# Shaping an antibody Fv against UPF0235 protein A3I40_04020

The target, UPF0235 protein A3I40_04020 from the Parcubacteria group: MKISVKVRTGAREEGVEEIDDNSFLVRVKAEPIDDKANKALLRVLARYFQVTPSVIKIIHGRSSKHKLIDVPLDNGQL

The starting Fv: VH: QVQLVESGGGLIQPGGSLRLSCAVSGFTFRKGNMTWVRQAPGKGLEWVSVISQFGVIKYADSVVGRFTISRDNSKNTLYLQMNSLRAEDTAVYYCASNVPHFLVGKGLEYWGQGTLVTVSS VL: DIQMTQSPSTLSASVGDRVTITCRASQSVEDELAWYQQKPGKAPKLLIYDASKLESGVPSRFSGSGSGTEFTLTISSLQPDDFATYYCQQDDVSRPNTFGQGTKVDIK

Predicted structure:
Amino acid sequence: MKISVKVRTGAREEGVEEIDDNSFLVRVKAEPIDDKANKALLRVLARYFQVTPSVIKIIHGRSSKHKLIDVPLDNGQL
Amino acid sequence: QVQLVESGGGLIQPGGSLRLSCAVSGFTFRKGNMTWVRQAPGKGLEWVSVISQFGVIKYADSVVGRFTISRDNSKNTLYLQMNSLRAEDTAVYYCASNVPHFLVGKGLEYWGQGTLVTVSS
Amino acid sequence: DIQMTQSPSTLSASVGDRVTITCRASQSVEDELAWYQQKPGKAPKLLIYDASKLESGVPSRFSGSGSGTEFTLTISSLQPDDFATYYCQQDDVSRPNTFGQGTKVDIK
């Protein structure tokens, strides 16, 4: 599953809002310093999608607030 | 008001099968992560299985291969198909949910009142 | 799987007492831990999520703390409504979400 994500850093609370099908706004507490915001993003997405953080991949926009992310949801059913 | 109502419990012999249902109202069911939790008489809580809004499924080791969790979003209903039942499966089975909202990781906010499954000769 | 061990298994306390319940995880769960209250014949009720965040409608005398492998639920001044059994649960997305064995809080 490929999703579009807009990231907001430095938030008071972490969360996920669905904007549209496969399009999400994600708030993280981490500041956009080094890879800390991306690490926080993957953890928040993992909890939201109920998958292991290590399977989530940032395909495009690693340095951008607008990212394309692959979230594998395959448990043998499509 | 959120409401979760379990049904389908009863008395069954070892080796038998039973299907539990959980009817859900008061939130958008297709967006809920749905969980089964059981409690043997006089014992603690045991997590059994979860099915996420995206169809990600996990099972406890004690039930994997014997139990199947599923959901029907058109009927707002969660299911637990229990096969090869054993005496140790005797418990009250709770349906529980966390609905997706802005905050992630909210635990199990909503619970049904449970349905009793007794596995006995 | 991660084992969750609560202590004590049972405690006796009086109204007004400060009550402390401990939960230990066999592996780190960071802050992914919830606490529940259960009264006889009733479904469990969520109290605390993410180790320390209070669920809406839960009295402020309940608080949670800890991270990693050691967690504490505290009731600052025990009330008659608080005599119940308490469970911790690890909420790690990578593993089954196991419960502790429970702690029963009885009237002294």
């Amino acid at each position: 599953m490929k999703i579009s994500v807009k990231v907001r850093t430095g938030a008071r609370e972490e969360g996920v809002e669905e904007i549209d099908d496969n399009s999400f706004l994600v708030r993280v507490k981490a500041e956009p310093i080094d890879d800390k915001a991306n690490k926080a993003l993957l953890r928040v997405l993992a909890r939201y999608f109920q998958v292991t953080p290590s399977v989530i991949k940032i395909i495009h926009g690693r340095s951008s607030k607008h990212k394309l992310i692959d979230v594998p949801l395959d448990n043998g059913q499509l | 008001q959120v409401q979760l109502v379990e049904s389908g419990g009863g008395l069954i012999q070892p080796g038998g099968s039973l299907r539990l249902s959980c009817a859900v109202s008061g939130f958008t069911f297709r967006k809920g992560n749905m969980t089964w939790v059981r409690q043997a008489p006089g014992k603690g809580l045991e997590w059994v299985s979860v099915i996420s809004q995206f169809g990600v499924i996990k099972y406890a080791d004690s039930v994997v291969g014997r139990f199947t969790i599923s959901r029907d979003n058109s009927k707002n209903t969660l299911y637990l198909q229990m096969n090869s039942l054993r005496a140790e499966d005797t418990a009250v089975y709770y349906c529980a949910s966390n609905v997706p909202h802005f905050l992630v990781g909210k635990g199990l906010e909503y619970w049904g009142q449970g349905t009793l499954v007794t596995v006995s000769s | 799987d991660i084992q969750m061990t609560q202590s004590p298994s049972t405690l006796s306390a009086s109204v007004g007492d400060r009550v402390t319940i401990t939960c230990r995880a066999s592996q780190s769960v960071e802050d992914e831990l919830a606490w529940y209250q259960q009264k006889p014949g009733k479904a469990p009720k969520l109290l605390i999520y993410d180790a320390s965040k209070l669920e809406s409608g839960v009295p402020s005398r309940f608080s949670g703390s800890g991270s990693g492998t050691e967690f504490t639920l505290t009731i600052s001044s025990l009330q008659p409504d608080d005599f119940a059994t308490y469970y911790c649960q690890q909420d790690d997305v990578s593993r089954p979400n196991t419960f502790g064995q429970g702690t029963k809080v009885d009237i002294k």

The site combines a helical stretch bearing target Arg43, Arg47 and Tyr48 with neighbouring strands and loops. Acidic light-chain residues face the arginines, while heavy CDR-H2 and CDR-H3 lie against Tyr48, Phe49, Leu73 and the strand around Val16. Numbering is sequential along each chain.

Nothing here is measured: both structures and outcomes come from computation. Each variant is built on the current lead and compared with it.

## Heavy F102Q/light D50E

Does heavy F102Q/light D50E push affinity up or down? Far down, by prediction. In the start, heavy Phe102 in CDR-H3 rests on target Gly15 and Arg27 and shares a backbone hydrogen bond with Val16, while light Asp50 in CDR-L2 pairs with Arg47. The variant has no reliable pose, and either mutation could be responsible.

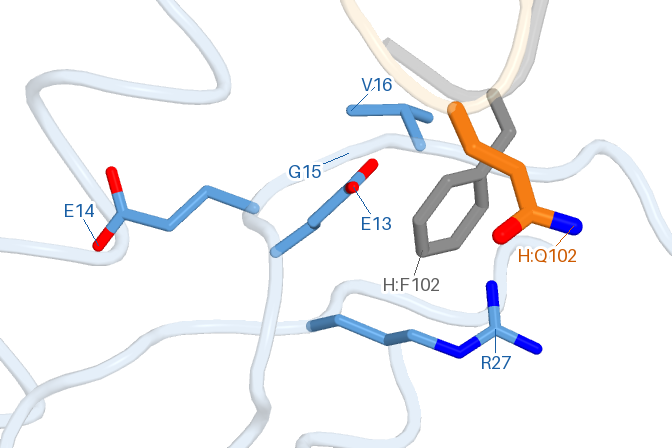
Heavy F102Q near target Gly15, Val16 and Arg27, with the old side chain gray, the new orange and the target blue. Here and below, any dashes link polar atoms that lie close in one sampled model; the text counts only contacts that most of the models share.

## Heavy L103M/G105D

Does heavy L103M/G105D impair binding? Yes, predicted binding is severely impaired. In CDR-H3, Leu103 lies against target Glu13 and Gly105 grazes Arg47. Aspartate might seem a natural partner for arginine, but no dependable complex emerges to show such a pairing.

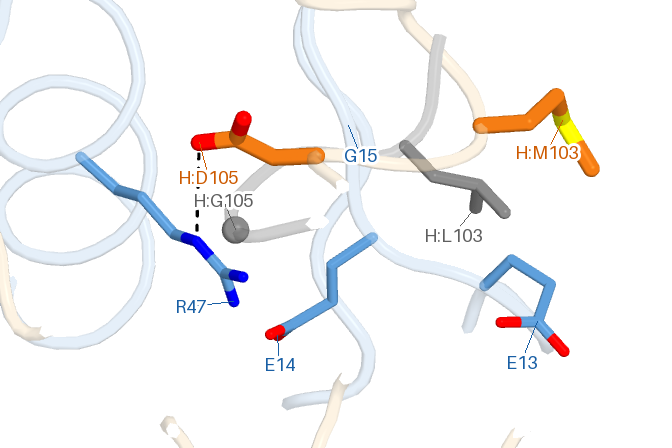
Heavy L103M/G105D near target Glu13 and Arg47.

## Heavy G105R/light S94A

Is heavy G105R/light S94A damaging? It is; modelled binding suffers. Heavy Arg105 only brushes target Arg47, and light Ala94 in CDR-L3 keeps a faint touch on Thr52 but leaves Pro53. Light Glu30, Asp31 and Glu32 lose their salt bridges to Arg43, which may outweigh new CDR-H3 packing on Tyr48 and Gly15.

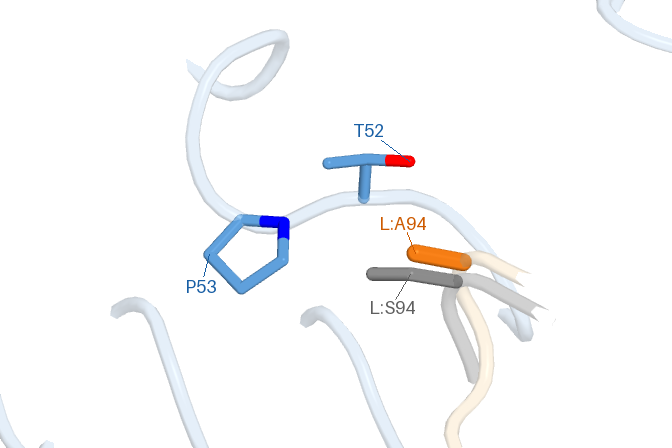
Light S94A near target Thr52 and Pro53.

## Heavy G55T/light D50E

If we introduce heavy G55T/light D50E, does binding go down? Yes, it is predicted to drop sharply, with no trustworthy pose. Heavy Gly55 in CDR-H2 has no lasting target contact to lose. D50E recurs, suggesting that the longer acid fits poorly at target Arg47, though it is never tested alone.

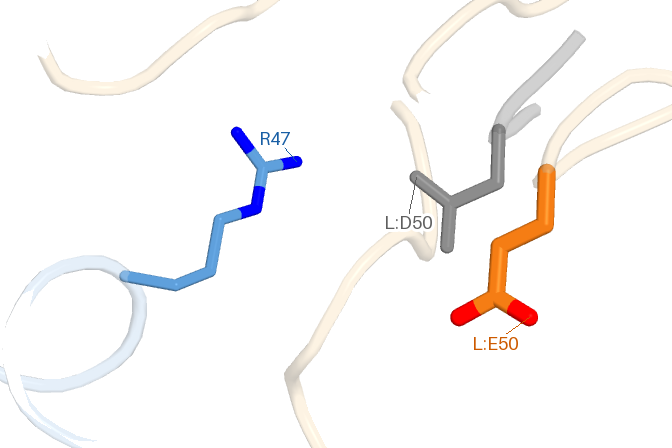
Light D50E near target Arg47.

## Light D50N/S94T

Which way does light D50N/S94T move affinity? Down, in the model. Neutral Asn50 gives up the salt bridge to target Arg47, Thr94 loses serine's slight contacts, and light Asp31 and Glu32 release Arg43. Lost charge pairing is a plausible cause.

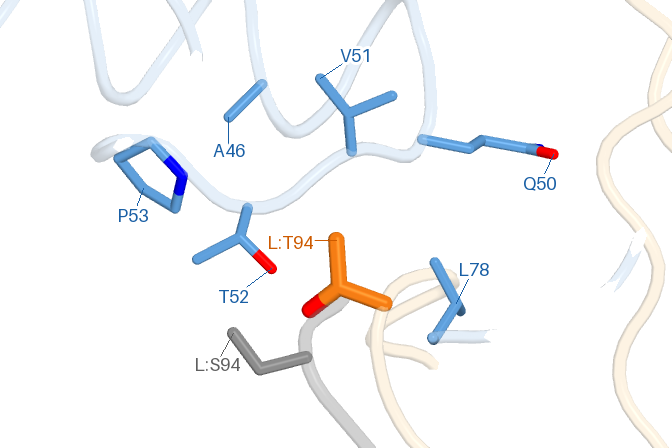
Light S94T near target Thr52 and Pro53.

## Heavy F54Y/light E30S

Does heavy F54Y/light E30S weaken binding? No, predicted binding improves. Heavy Tyr54 in CDR-H2 keeps phenylalanine's packing on target Tyr48, Phe49 and Leu73 and also reaches Met1. Light Ser30 in CDR-L1 trades a salt bridge to Arg43 for a glancing contact. The wider aromatic fit may help, but the credit cannot be divided. This becomes the current lead.

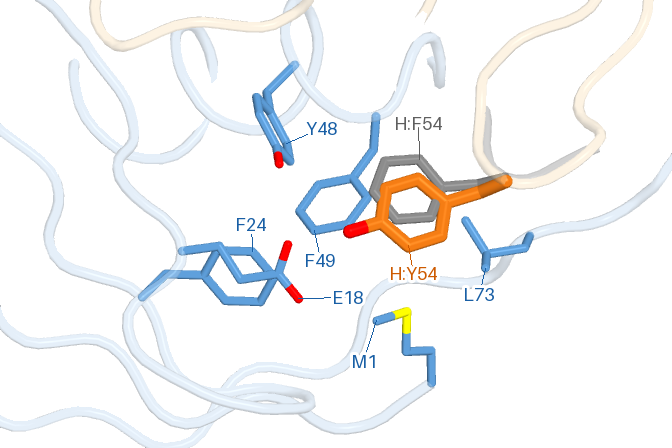
Heavy F54Y among target Met1, Tyr48, Phe49 and Leu73.

## Heavy L103I/light S94E

Would you judge heavy L103I/light S94E harmful? It isn't; computed binding is about stable. Heavy Ile103 loosens from target Glu13, while light Glu94 pairs with Arg43 and packs against Thr52 and Pro53. Gain and loss may cancel, and the lead stays.

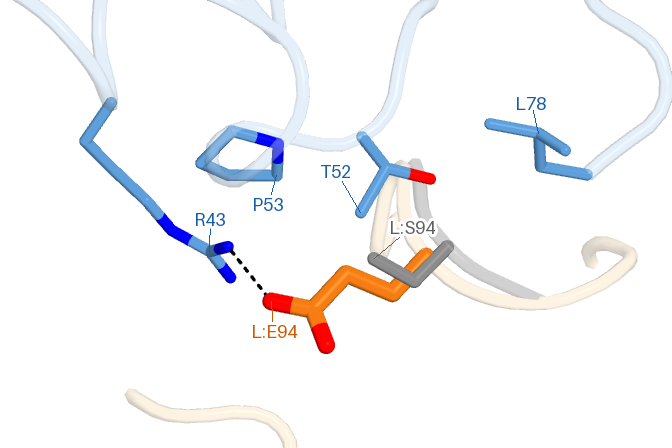
Light S94E near target Arg43, Thr52 and Pro53.

## Light K53L/S94G

So with light K53L/S94G, does binding fall? Yes, the prediction drops. Neither lysine nor leucine at position 53 in CDR-L2 engages the target steadily here, and Gly94 retains only a trace of contact with target Thr52. Such small contact changes do not explain the decline.

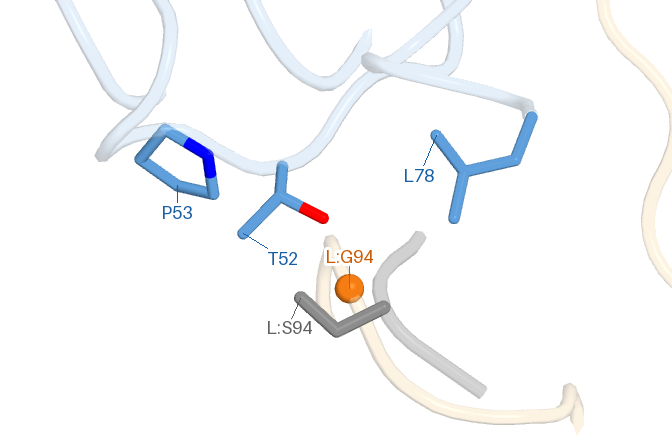
Light S94G near target Thr52, Pro53 and Leu78.

## Heavy F102E/light S94Y

What is your view of heavy F102E/light S94Y: up or down? Predicted affinity goes far down. Light Tyr94 settles on target Thr52 and Pro53, but heavy Glu102 loses the packing on Gly15 and Arg27 and the backbone bond to Val16. An acid may be unwelcome so near target Glu14.

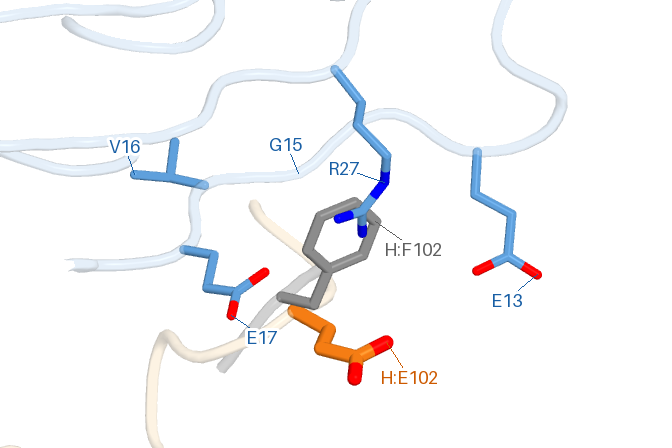
Heavy F102E near target Gly15, Val16 and Arg27.

## Heavy N98W

Does heavy N98W impair binding? No, it improves modelled binding. Asn98, at the base of CDR-H3, has no steady target contact, whereas tryptophan reaches Gln50, probably filling unused space. Heavy Val104 adds packing on Val16, and Gly105 a backbone hydrogen bond to Arg47. This lone mutation earns the credit and joins the lead.

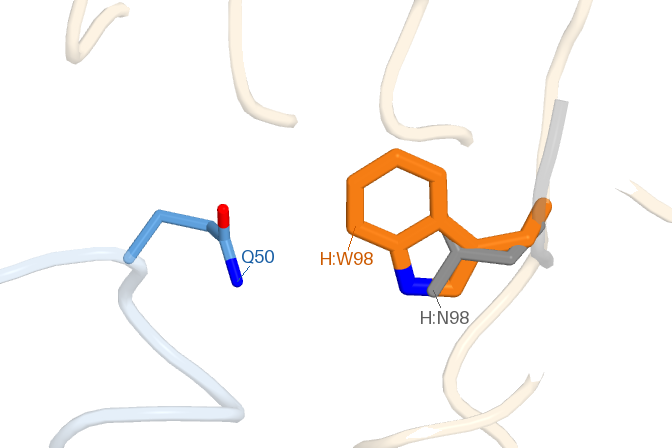
Heavy N98W near target Gln50.

## Heavy F102V/light N97Y

Does heavy F102V/light N97Y do damage? It doesn't; expected binding improves. Heavy Val102 gives up packing on target Arg27 but restores the backbone bond to Val16, absent in the lead. In CDR-L3, light Tyr97 hydrogen-bonds to Gln50, which asparagine does not reach. Light Asp31 and Glu32 regain Arg43, although heavy Gly105 loses its bond to Arg47. Both mutations carry forward, and position 102 evidently needs no ring.

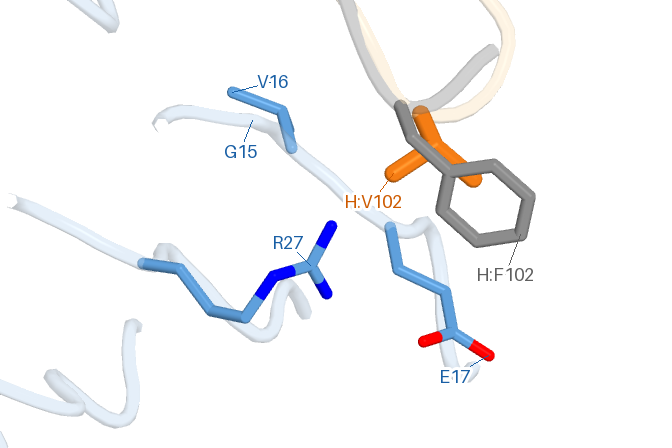
Heavy F102V near target Val16 and Arg27.

## Heavy Y59H/P100L

If we make heavy Y59H/P100L, does binding go down? Yes, steeply, by prediction. His59 in CDR-H2 loses tyrosine's packing and backbone bond with target Gln77. Leu100 still meets Tyr48, though it may not shape CDR-H3 as rigid proline does.

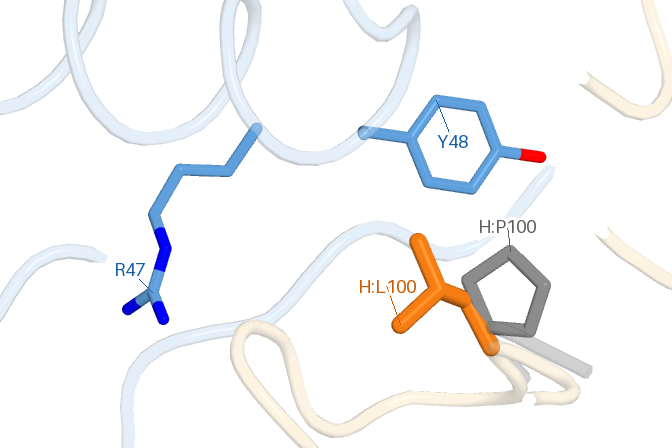
Heavy P100L near target Arg47 and Tyr48.

## Heavy H101S/L103I

Does heavy H101S/L103I raise or lower affinity? Neither, it seems from the model. Ser101, like histidine, only skims target Val16; Ile103 leaves Glu13; and heavy Val102 loses its backbone bond to Val16. This part of CDR-H3 appears forgiving, and the lead is retained.

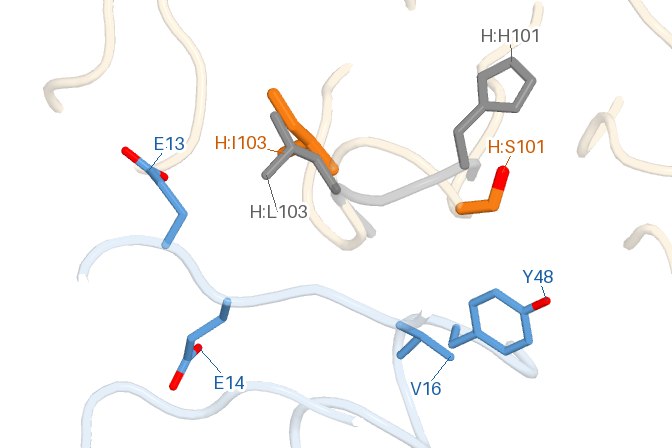
Heavy H101S/L103I near target Glu13, Val16 and Tyr48.

## Heavy Y54F/light K53W

Is binding impaired by heavy Y54F/light K53W? Yes, the prediction weakens. Heavy Phe54 no longer reaches target Met1, and light Trp53 forfeits the salt bridge that lysine now makes with Glu13. Heavy Gln53 also loses its hydrogen bond to Tyr48. This fits a preference for tyrosine at 54 without isolating it.

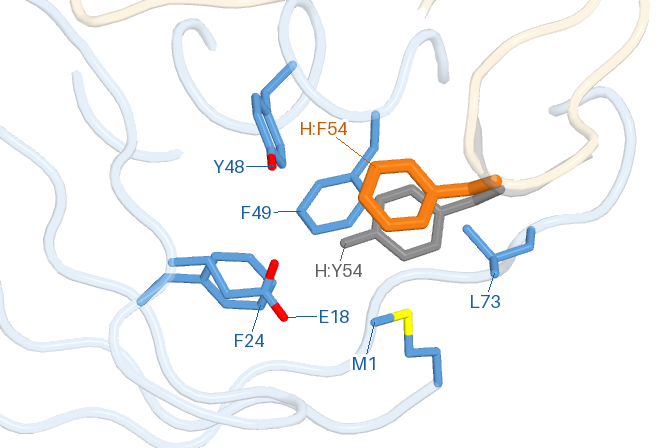
Heavy Y54F among target Met1, Tyr48, Phe49 and Leu73.

## Heavy S52G/P100D

How do you assess heavy S52G/P100D? Computed binding suffers. Gly52 in CDR-H2 keeps little of serine's packing on target Gln50, while Asp100 still lies against Tyr48. Heavy Gln53 loses its bond to Tyr48 and Tyr59 its packing on Gln77, though contacts form elsewhere. Both mutations may loosen their loops.

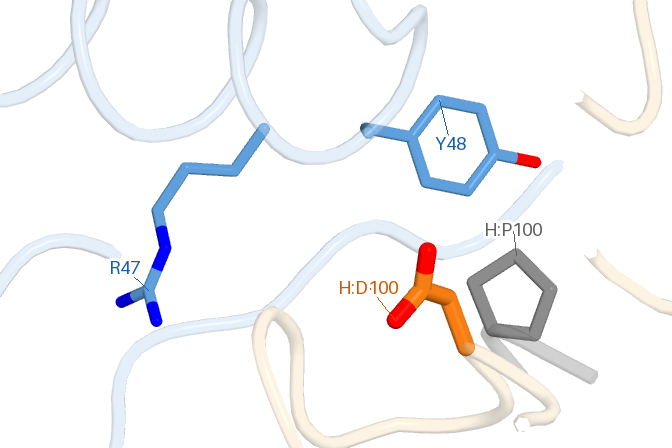
Heavy P100D near target Arg47 and Tyr48.

## Light E32A

And with light E32A, does binding go down? No, it is predicted to hold roughly steady. Glu32 in CDR-L1 forms salt bridges with target Arg43 and Arg47, which alanine scarcely touches. Neighbouring acids may suffice. The lead keeps its glutamate.

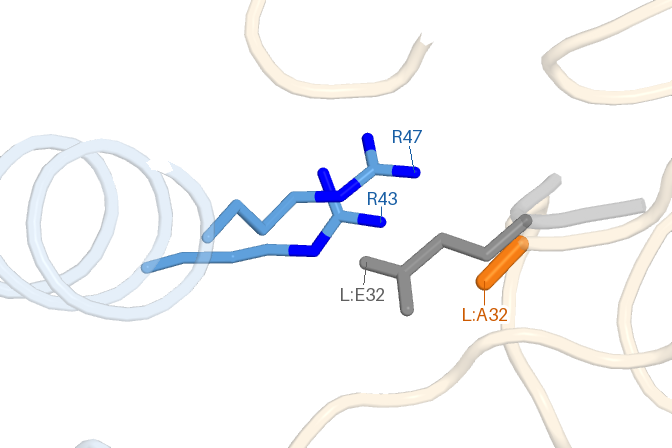
Light E32A near target Arg43 and Arg47.

## Light S94Q/Y97Q

Would you expect light S94Q/Y97Q to send affinity up or down? Far down, says the model. Gln94 packs against target Thr52 and Pro53, but Gln97 loses tyrosine's hydrogen bond to Gln50, perhaps for lack of reach. Light Asp31 and Glu32 also let go of Arg43.

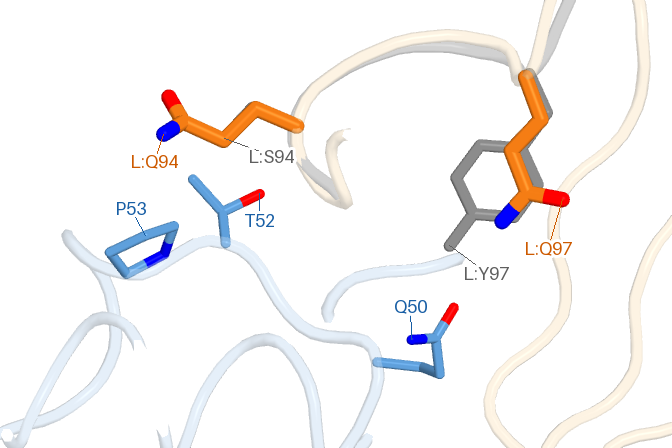
Light S94Q/Y97Q near target Gln50, Thr52 and Pro53.

## Heavy Y59L/light S94H

Does heavy Y59L/light S94H hurt binding? Yes, predicted binding is impaired. Heavy Leu59 abandons target Gln77, and although light His94 rests on Pro53, light Asp31 and Glu32 again lose Arg43. Either loss could contribute.

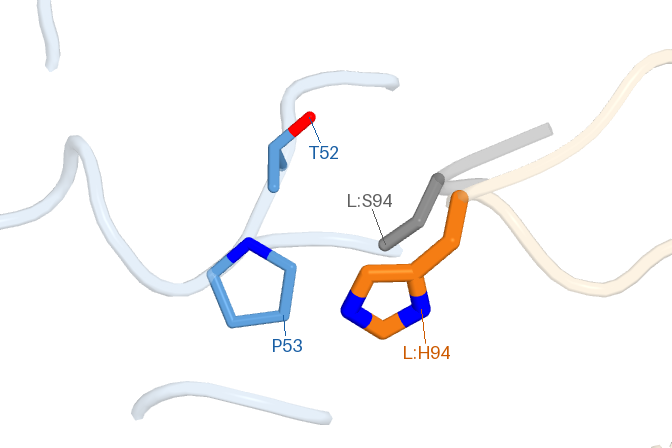
Light S94H near target Thr52 and Pro53.

## What the target wants

The best design carries heavy F54Y/N98W/F102V and light E30S/N97Y. It is predicted to bind far better than the start, through a confidently modelled interface.

Its sequence: VH: QVQLVESGGGLIQPGGSLRLSCAVSGFTFRKGNMTWVRQAPGKGLEWVSVISQYGVIKYADSVVGRFTISRDNSKNTLYLQMNSLRAEDTAVYYCASWVPHVLVGKGLEYWGQGTLVTVSS VL: DIQMTQSPSTLSASVGDRVTITCRASQSVSDELAWYQQKPGKAPKLLIYDASKLESGVPSRFSGSGSGTEFTLTISSLQPDDFATYYCQQDDVSRPYTFGQGTKVDIK

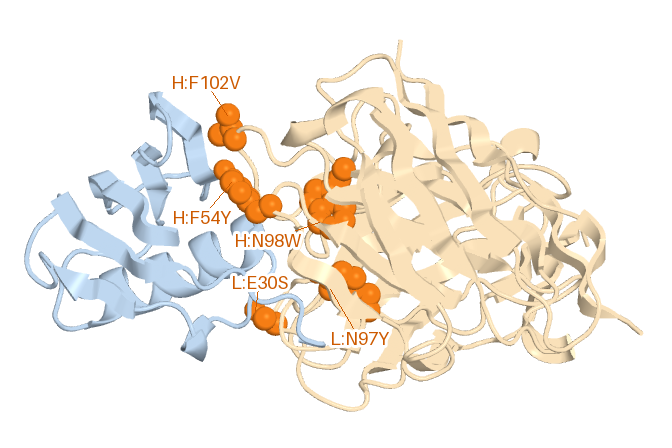
The final complex, with the target pale blue, the binder pale orange and side chains that differ from the start as orange spheres.

The predictions favor large aromatics around target Gln50: heavy Trp98 for packing, the one gain traced to a single mutation, and light Tyr97 for a hydrogen bond. They also favor heavy Tyr54 on the Met1, Tyr48, Phe49 and Leu73 patch, and heavy Tyr59 against Gln77. In CDR-H3, they support Pro100 on Tyr48 and a nonpolar residue at 102, with Val104 staying against Val44, Arg47 and Tyr48.

Target Arg43 and Arg47 call for acidic partners, notably light Asp31, Asp50 and Asp91, although light Glu30 and Glu32 appear dispensable. Light Lys53 complements target Glu13.

With the caution that these mutations all come in pairs, the predictions discourage polar residues at heavy 102, charge at heavy 105, and replacing heavy Tyr59, heavy Pro100, light Asp50 or light Lys53. No variant altering light Ser94 improves on its lead, even when it adds contacts.